# Tuning a nanobody against a bacterial tRNA-binding protein

The starting design was a 118-residue nanobody (VHH) that sat against a bacterial tRNA-binding protein, using all three CDR loops and part of its framework.

Target sequence: MTDAVQAEAKPLAEYDDFAKLDIRVGRVVEVQPFPRARNPSYKVAVDLGDLGIRWSSAQITSYAPEDLVGTSVVCICNFAPRNIAGFQSQVLILGARNMEGEVIVLSPRSDVPKGSAVF

Starting nanobody: QVQLQESGGGLVQAGGSLRLSCAASAAIFRIFNMGWYRQAPGKERAAAAAAISGGRTYAADSVKGRFTISRDNAKNTVYLQMNSLKPEDTAVYYCAATFPLASDYEYWGQGTQVTVSS

The two are predicted to dock like this:
């Protein structure tokens, strides 16, 4: 049996808490190694349509880069950029853990235009 | 708020063993990757010694076969078992939690000194 974490539900939130987040579907267009990162990581470029290409740093090296490029990901786009070892990480790619505990990036079940709003 | 509490550091003779512990909140264990980082005397920054993400572990080449990271989800605790210690393992050891999908979300413990005498 997998030792999946059973977490207590978070406290109730307000719709306004959700509405503050600019969440969009983007297309991965480039994956680069990030050797200066403290943990095995990629720099990931995401095409967000009208917002342009935005970059993220993520510990998702369990994926081969060719398995990421061309796929859709779900991103939070309106956190302040973060400097990571000189790299500006602009968007947060969303994910969940599978039964083995590996991070799996989220994607729409069917294709949607890049830049599509998530609601 | 993320809270990390380290324990287990100290002075040990070369060839000896220590076990470091790092307790974290349940939220940490649901989401973050956990790791042990060390800053040796004279080094500018801490470097990863060992890390655990889900079921996968990583150990730096300099400690492979000697250091083992593990987790106990029931106790929300990550352990670093350090065996066959060498003087070059002397460092401040930090437990850290990193958000896997935005590597810029990091929380660090206060650090615990490990000193290995010859």
């Amino acid at each position: 049996m997998t030792d999946a974490v059973q977490a207590e539900a978070k406290p109730l939130a307000e719709y306004d808490d959700f509405a503050k987040l600019d969440i969009r579907v983007g297309r991965v267009v480039e994956v680069q190694p990030f050797p200066r990162a403290r943990n095995p990581s990629y720099k990931v470029a995401v095409d967000l349509g009208d917002l342009g290409i935005r970059w993220s740093s993520a510990q998702i090296t369990s994926y081969a880069p060719e398995d990421l490029v061309g796929t859709s990901v779900v991103c939070i786009c309106n956190f302040a950029p973060r400097n990571i070892a000189g790299f500006q990480s602009q968007v947060l790619i969303l994910g969940a853990r599978n039964m083995e505990g590996e991070v799996i990036v989220l994607s729409p079940r069917s294709d949607v235009p890049k830049g599509s709003a998530v609601f | 708020q993320v809270q990390l509490q380290e324990s287990g550091g100290g002075l040990v003779q070369a060839g000896g063993s220590l076990r470091l512990s790092c307790a974290a909140s349940a939220a940490i264990f649901r989401i973050f990757n956990m790791g042990w980082y060390r800053q040796a005397p004279g080094k500018e920054r801490a470097a990863a010694a060992a890390a655990i993400s889900g079921g996968r572990t990583y150990a730096a080449d300099s400690v492979k076969g000697r250091f083992t990271i593990s987790r106990d989800n029931a106790k929300n605790t990550v352990y670093l078992q350090m065996n066959s210690l060498k003087p070059e393992d002397t460092a401040v050891y930090y437990c850290a939690a990193t958000f896997p999908l935005a590597s810029d979300y990091e929380y660090w413990g206060q650090g615990t000194q490990v000193t290995v005498s010859s």

All structures and binding effects described here were computed, and none should be taken as an experimental result. Residues are numbered sequentially along each chain, not by an antibody scheme.

CDR3 lay at the center, with Leu101 against target Ile93, Leu94, Gly95 and Val103. Target Gln59 formed hydrogen bonds with binder Asn33, Thr98 and the backbone of Pro100. CDR1 and CDR2 both reached target Arg97, while binder Asp104 and Glu106 made salt bridges with target Arg82 and Arg38, respectively.

## CDR3 and CDR1 around target Gln59 and Arg82

Trial 1 changed binder threonine 98 to asparagine, replacing a hydrogen-bond partner of target Gln59. The calculation disfavored it. The variant could not be placed reliably on the target, so the reason is a guess: asparagine also makes hydrogen bonds, but its amide may have had the wrong geometry here.

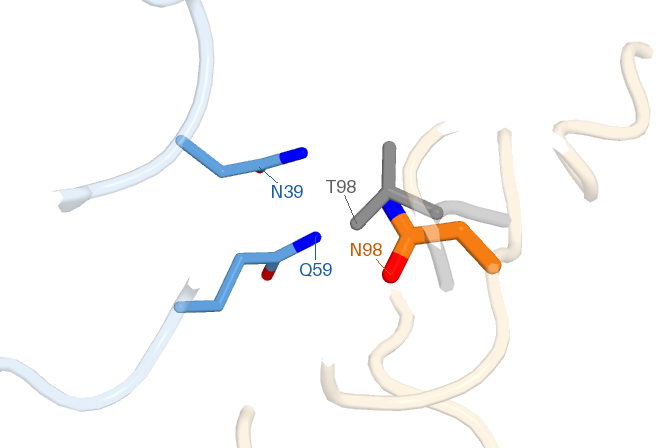
Threonine 98 to asparagine, with the old side chain in gray, the new one in orange, and target Asn39 and Gln59 in blue. In every panel, a dashed line is a polar contact in that particular model; only those that persist from model to model count as bonds in the text.

Trial 2 combined proline 100 to valine, serine 103 to aspartate and tyrosine 105 to histidine. Besides its backbone bond to target Gln59, the proline had rested on target Val103. The serine had only grazed target Ser57 and Ile84, and the tyrosine target Phe79 and Arg82. The result was a predicted loss, with no dependable binding pose. Removing the proline ring may have loosened CDR3, although its effect could not be separated from the others.

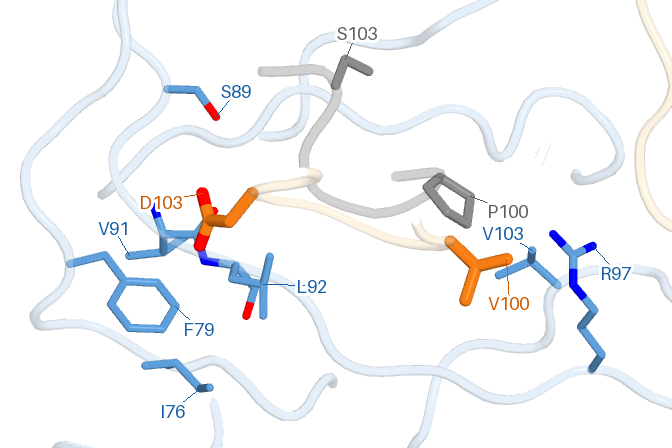
Serine 103 to aspartate and proline 100 to valine, overlaid on the earlier pose, with target residues including Phe79, Leu92 and Val103.

Trial 3 changed isoleucine 31 to threonine, serine 103 to aspartate and aspartate 104 to leucine. The isoleucine had made a backbone hydrogen bond to target Arg97, the serine had little contact, and the aspartate had paired with target Arg82. The prediction was essentially unchanged, and the starting design remained the running best.

Binder Thr31 kept the backbone bond, and Asp103 leaned on target Ile84. Binder Leu104 lay against target Phe79, Arg82 and Leu92, with a backbone hydrogen bond to that arginine. Elsewhere, binder Arg56 lost its salt bridge to target Glu102. New packing plausibly offset the lost charge pairs.

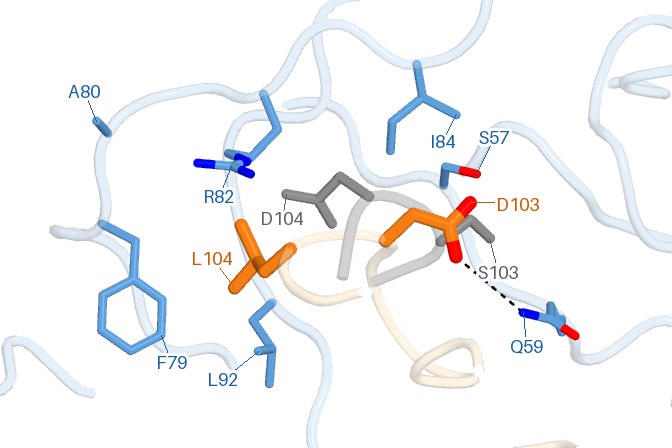
Serine 103 to aspartate and aspartate 104 to leucine, with target residues including Phe79, Arg82, Ile84 and Leu92.

Trial 4 brought together asparagine 33 to glycine, aspartate 104 to serine and tyrosine 105 to phenylalanine. The asparagine had bridged target Gln59 and Arg97, the aspartate had held target Arg82, and the tyrosine had been peripheral. This set was disfavored, and its placement was uncertain. Stripping two sets of polar contacts without adding packing was a likely cause, but no single substitution could be blamed.

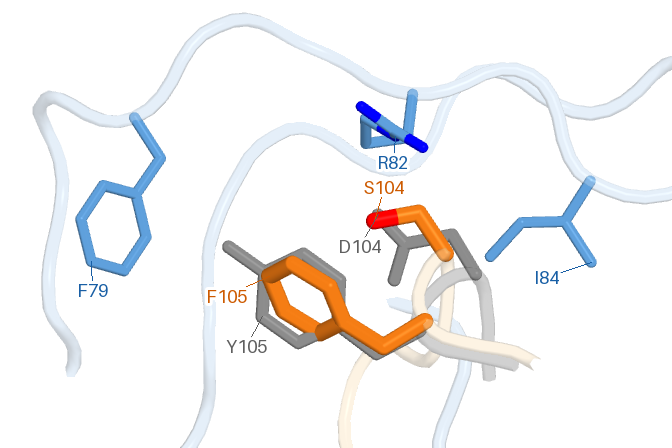
Aspartate 104 to serine and tyrosine 105 to phenylalanine beside target Phe79, Arg82 and Ile84.

## The CDR1 edge and the middle of CDR3

Trial 5 changed alanine 27 to asparagine at a CDR1 position with no consistent target contact. The calculation showed no clear preference, so the substitution was not kept. The asparagine brushed target Ala7 and Glu8, probably too lightly to matter, and binder Ser53 lost its hydrogen bond to target Arg97.

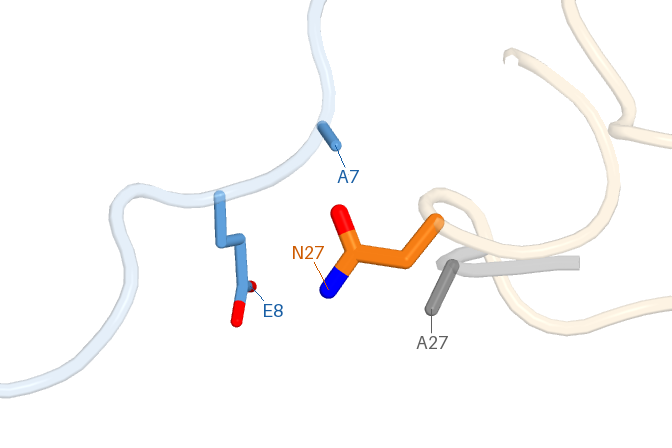
Alanine 27 to asparagine near target Ala7 and Glu8.

Trial 6 took leucine 101 to tyrosine, at the patch formed by target Ile93, Leu94, Gly95 and Val103. A predicted loss followed, and no trustworthy pose emerged. A site that suited a compact aliphatic side chain probably had trouble accommodating a longer, rigid ring with a polar tip.

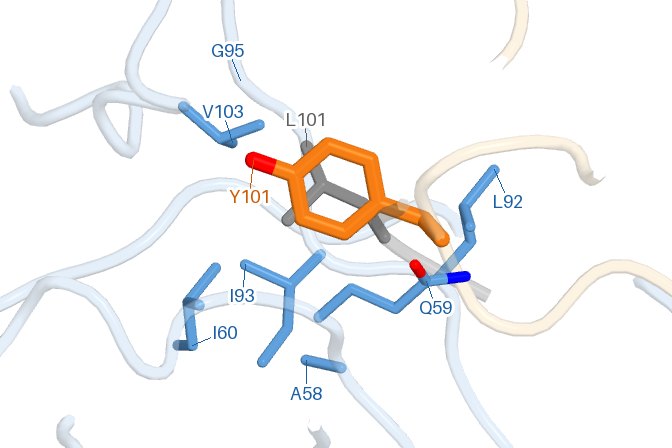
Leucine 101 to tyrosine among target residues including Ile60, Ile93, Gly95 and Val103.

Trial 7 combined threonine 98 to glutamate, serine 103 to asparagine and tyrosine 105 to isoleucine. The threonine had bonded to target Gln59, while the other two had only skimmed the surface. The calculation favored this set, which became the running best.

The pose shifted. Binder Glu98 made a salt bridge with target Arg38 and hydrogen bonds to Asn39 and Gln59. Binder Asn103 bonded to target Ser41, Ser57 and Gln59 and lay against Ser57 and Ile84. Binder Ile105 rested on target Arg38, and binder Glu106 gained a salt bridge with target Arg82. In exchange, binder Tyr37 let go of target Asn39, and binder Ser53 of target Arg97.

The richer polar network likely explained the gain, though the credit belonged to the set. Glutamate's reach and charge may have offered something that asparagine at position 98 had not.

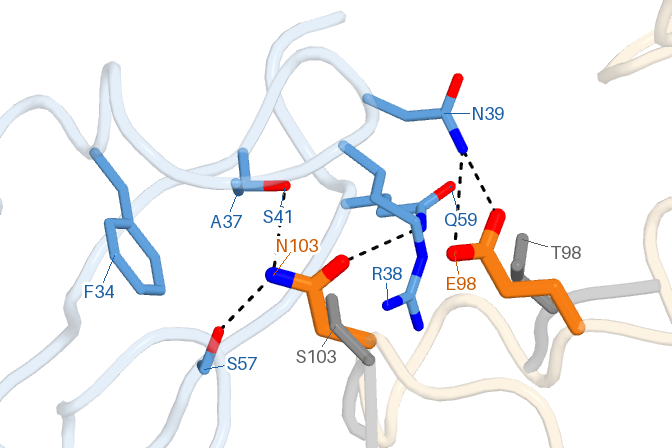
Serine 103 to asparagine and threonine 98 to glutamate, with target residues including Arg38, Asn39, Ser41, Ser57 and Gln59.

Trial 8 changed alanine 27 to valine, arginine 56 to tyrosine and leucine 101 to isoleucine. In the running best, the first two had no persistent contacts, while the leucine still occupied its hydrophobic patch. The predicted loss was large, and the variant found no convincing pose. Position 101 was the natural suspect, since isoleucine branches closer to the backbone than leucine, but this trial did not isolate it.

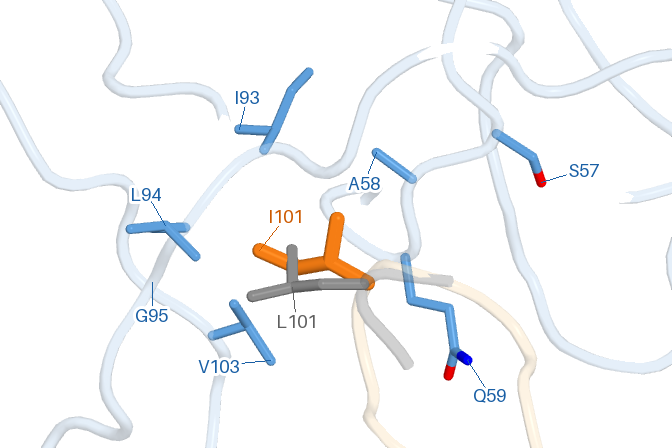
Leucine 101 to isoleucine, with target residues including Ile93, Leu94, Gly95 and Val103.

Trial 9 repeated alanine 27 to asparagine, with the alanine still making no regular contact. It gave a predicted gain and was carried forward. The asparagine only grazed target Glu8 and Lys10, while binder Ser53 regained its bond to target Arg97. The direct contacts did not explain the result, and the contrast with trial 5 suggested an indirect effect that depended on the rest of the design.

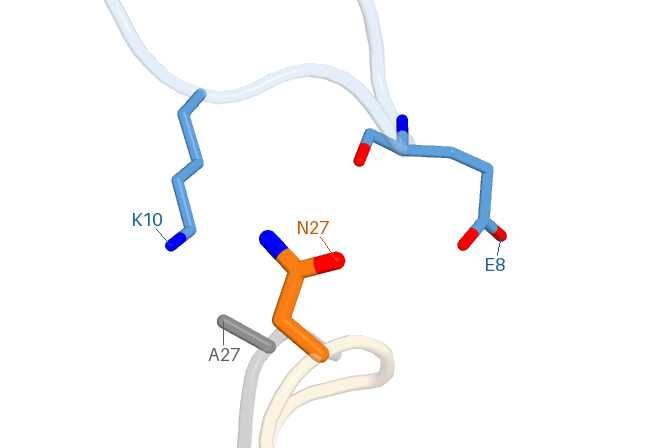
Alanine 27 to asparagine near target Glu8 and Lys10.

## The loops flanking the hydrophobic patch

Trial 10 combined glycine 54 to arginine, asparagine 103 to histidine and glutamate 106 to aspartate. The glycine had bonded backbone to backbone with target Glu100, the asparagine had linked target Ser41, Ser57 and Gln59, and the glutamate had paired with target Arg82. The calculation strongly disfavored the combination and could not settle on a pose. Each change might have contributed: arginine restricts the backbone more than glycine, histidine rearranges donors and acceptors, and aspartate shortens the reach.

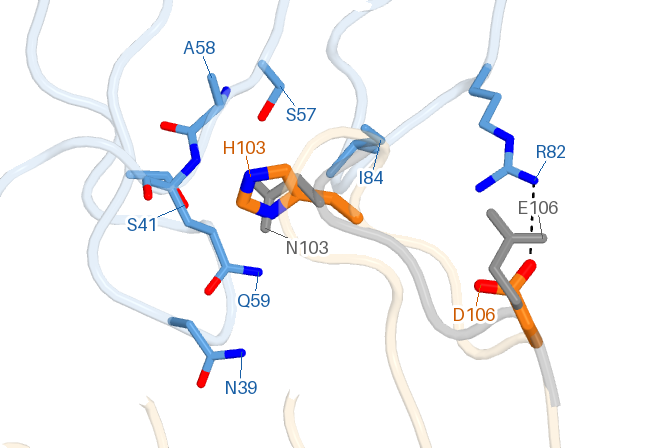
Asparagine 103 to histidine and glutamate 106 to aspartate, with target residues including Ser41, Ser57, Gln59 and Arg82.

Trial 11 changed arginine 30 to tryptophan in CDR1, where the arginine had made a backbone hydrogen bond to target Arg97. The variant came out about level with the running best and was not adopted. Tryptophan preserved that bond and lay against target Val5 and Gln6. Packing so near the target's N terminus apparently brought little net benefit.

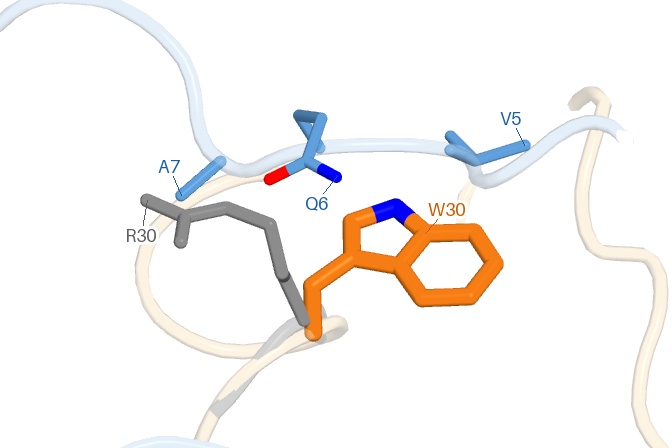
Arginine 30 to tryptophan beside target Val5, Gln6 and Ala7.

Trial 12 changed phenylalanine 99 to leucine, replacing a ring that had rested on target Leu92. This substitution was favored by the calculation and joined the running best. The new leucine made only faint contact with target Leu92, so added packing was not the explanation. A smaller side chain may have let CDR3 sit more comfortably.

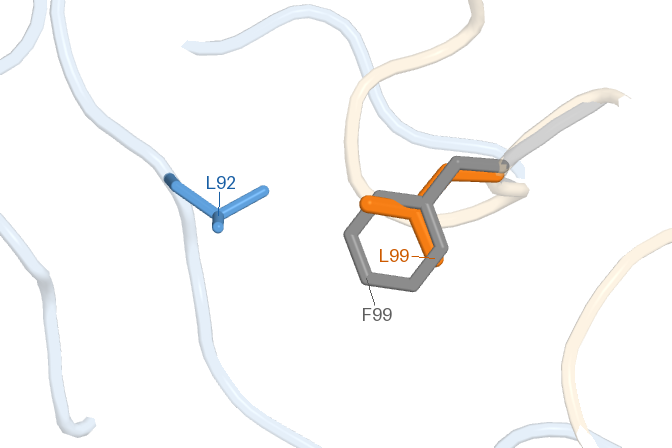
Phenylalanine 99 to leucine next to target Leu92.

Trial 13 took aspartate 104 to tryptophan. The aspartate had lain against target Arg82 and Ile84, forming a salt bridge with the arginine. A large predicted loss resulted. Tryptophan touched both residues but lacked the charge pair. Among other rearrangements, binder Arg30, Gly54 and Arg56 lost their links to target Arg97, Gly101 and Glu102, respectively. Because leucine had been tolerated here in trial 3, albeit in a different setting, bulk may have mattered as well as charge.

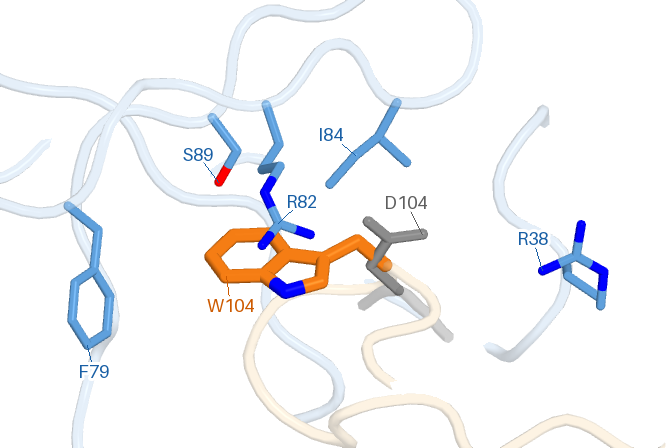
Aspartate 104 to tryptophan, with target residues including Phe79, Arg82 and Ile84.

## CDR2 and its neighbors near target Arg97

Trial 14 combined serine 53 to methionine, alanine 102 to serine and glutamate 106 to lysine. The original serine had bonded to target Arg97, the alanine had brushed target Ser57, Ile84 and Leu92, and the glutamate had paired with target Arg82. This variant was heavily disfavored.

Binder Met53 lay against target Asn39, Pro40 and Gln59, while binder Ser102 kept the same light contacts and Lys106 had no lasting partner. Binder Gly54 lost its backbone bond to target Gly101. Charge reversal near an arginine and a disturbed CDR2 were both plausible causes.

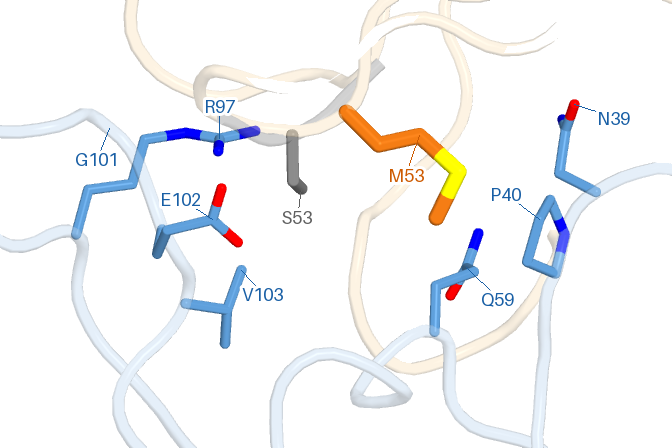
Serine 53 to methionine, with target residues including Asn39, Pro40, Gln59 and Arg97.

Trial 15 changed phenylalanine 32 to glutamine, serine 53 to aspartate and proline 100 to tryptophan. The phenylalanine had skimmed target Arg97, the serine had bonded to it, and the proline had fitted against target Gln59 and Val103. The calculation returned a large loss and no reliable complex. As in trial 2, replacing the proline may have upset the loop, but again it was not changed alone.

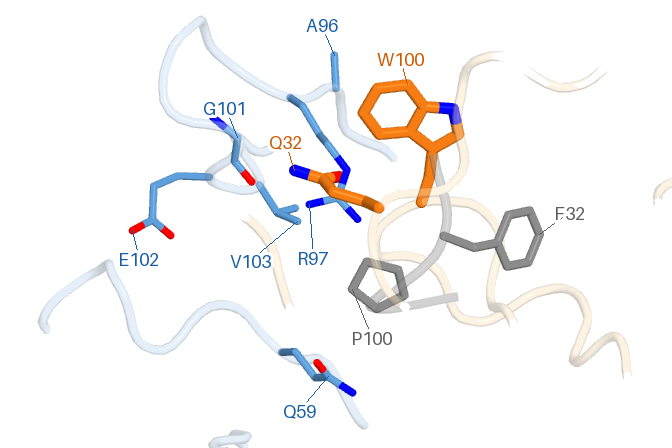
Proline 100 to tryptophan and phenylalanine 32 to glutamine, overlaid on the earlier pose, with target residues including Gln59, Arg97 and Val103.

Trial 16 changed serine 53 to arginine by itself, replacing the same partner of target Arg97. It was a predicted loss. The arginine bonded to and lay against target Asn39. Binder Gly54 again lost its bond to target Gly101, and binder Asp104 lost its packing on target Arg82. The serine's hydrogen bond had disappeared in trials 5 and 7 without a net loss, so a long side chain disturbing CDR2 seemed the likelier problem.

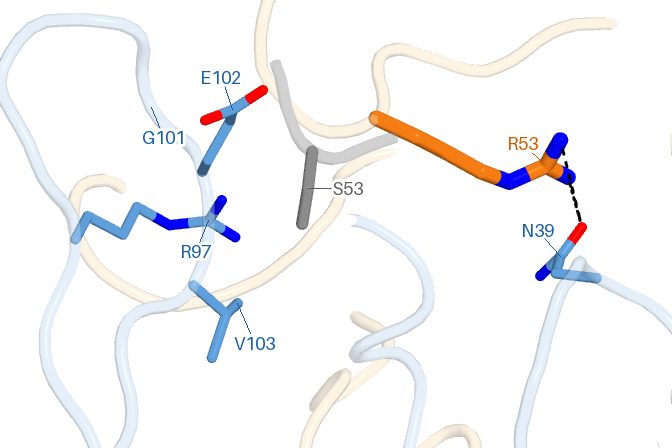
Serine 53 to arginine, with target residues including Asn39, Arg97 and Gly101.

## The interface as a whole

The best design overall came from trial 12. It carried alanine 27 to asparagine, threonine 98 to glutamate, phenylalanine 99 to leucine, serine 103 to asparagine and tyrosine 105 to isoleucine. The calculation favored it strongly over the start and modelled its interface with confidence.

Final nanobody: QVQLQESGGGLVQAGGSLRLSCAASANIFRIFNMGWYRQAPGKERAAAAAAISGGRTYAADSVKGRFTISRDNAKNTVYLQMNSLKPEDTAVYYCAAELPLANDIEYWGQGTQVTVSS

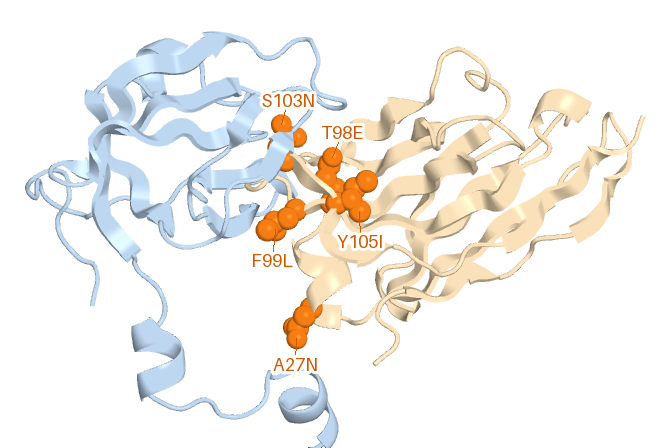
The final complex, with the target in pale blue, the binder in pale orange, and side chains that differ from the start as orange spheres.

Against this target, the predictions favored a compact nonpolar center surrounded by polar contacts. Binder Pro100 and Leu101 supplied that center, against target Val103 and Ile93 through Gly95. Around target Gln59, the preferred design had amides at binder positions 33 and 103 and a glutamate at 98. Acidic side chains at binder 104 and 106 met target Arg82. CDR1 backbone bonds and a small Ser53 engaged target Arg97, while binder Gly54 and Arg56 met target Gly101 and Glu102. Leucine at 99 and, in the revised setting, asparagine at 27 were favored despite making little contact.

The clearest predicted liability was extra bulk at binder positions 53, 101 and 104. Replacing Pro100, removing the Asn33 side chain, placing histidine at 103, and shortening Glu106 or reversing its charge also looked worth avoiding, though that evidence came only from combined substitutions.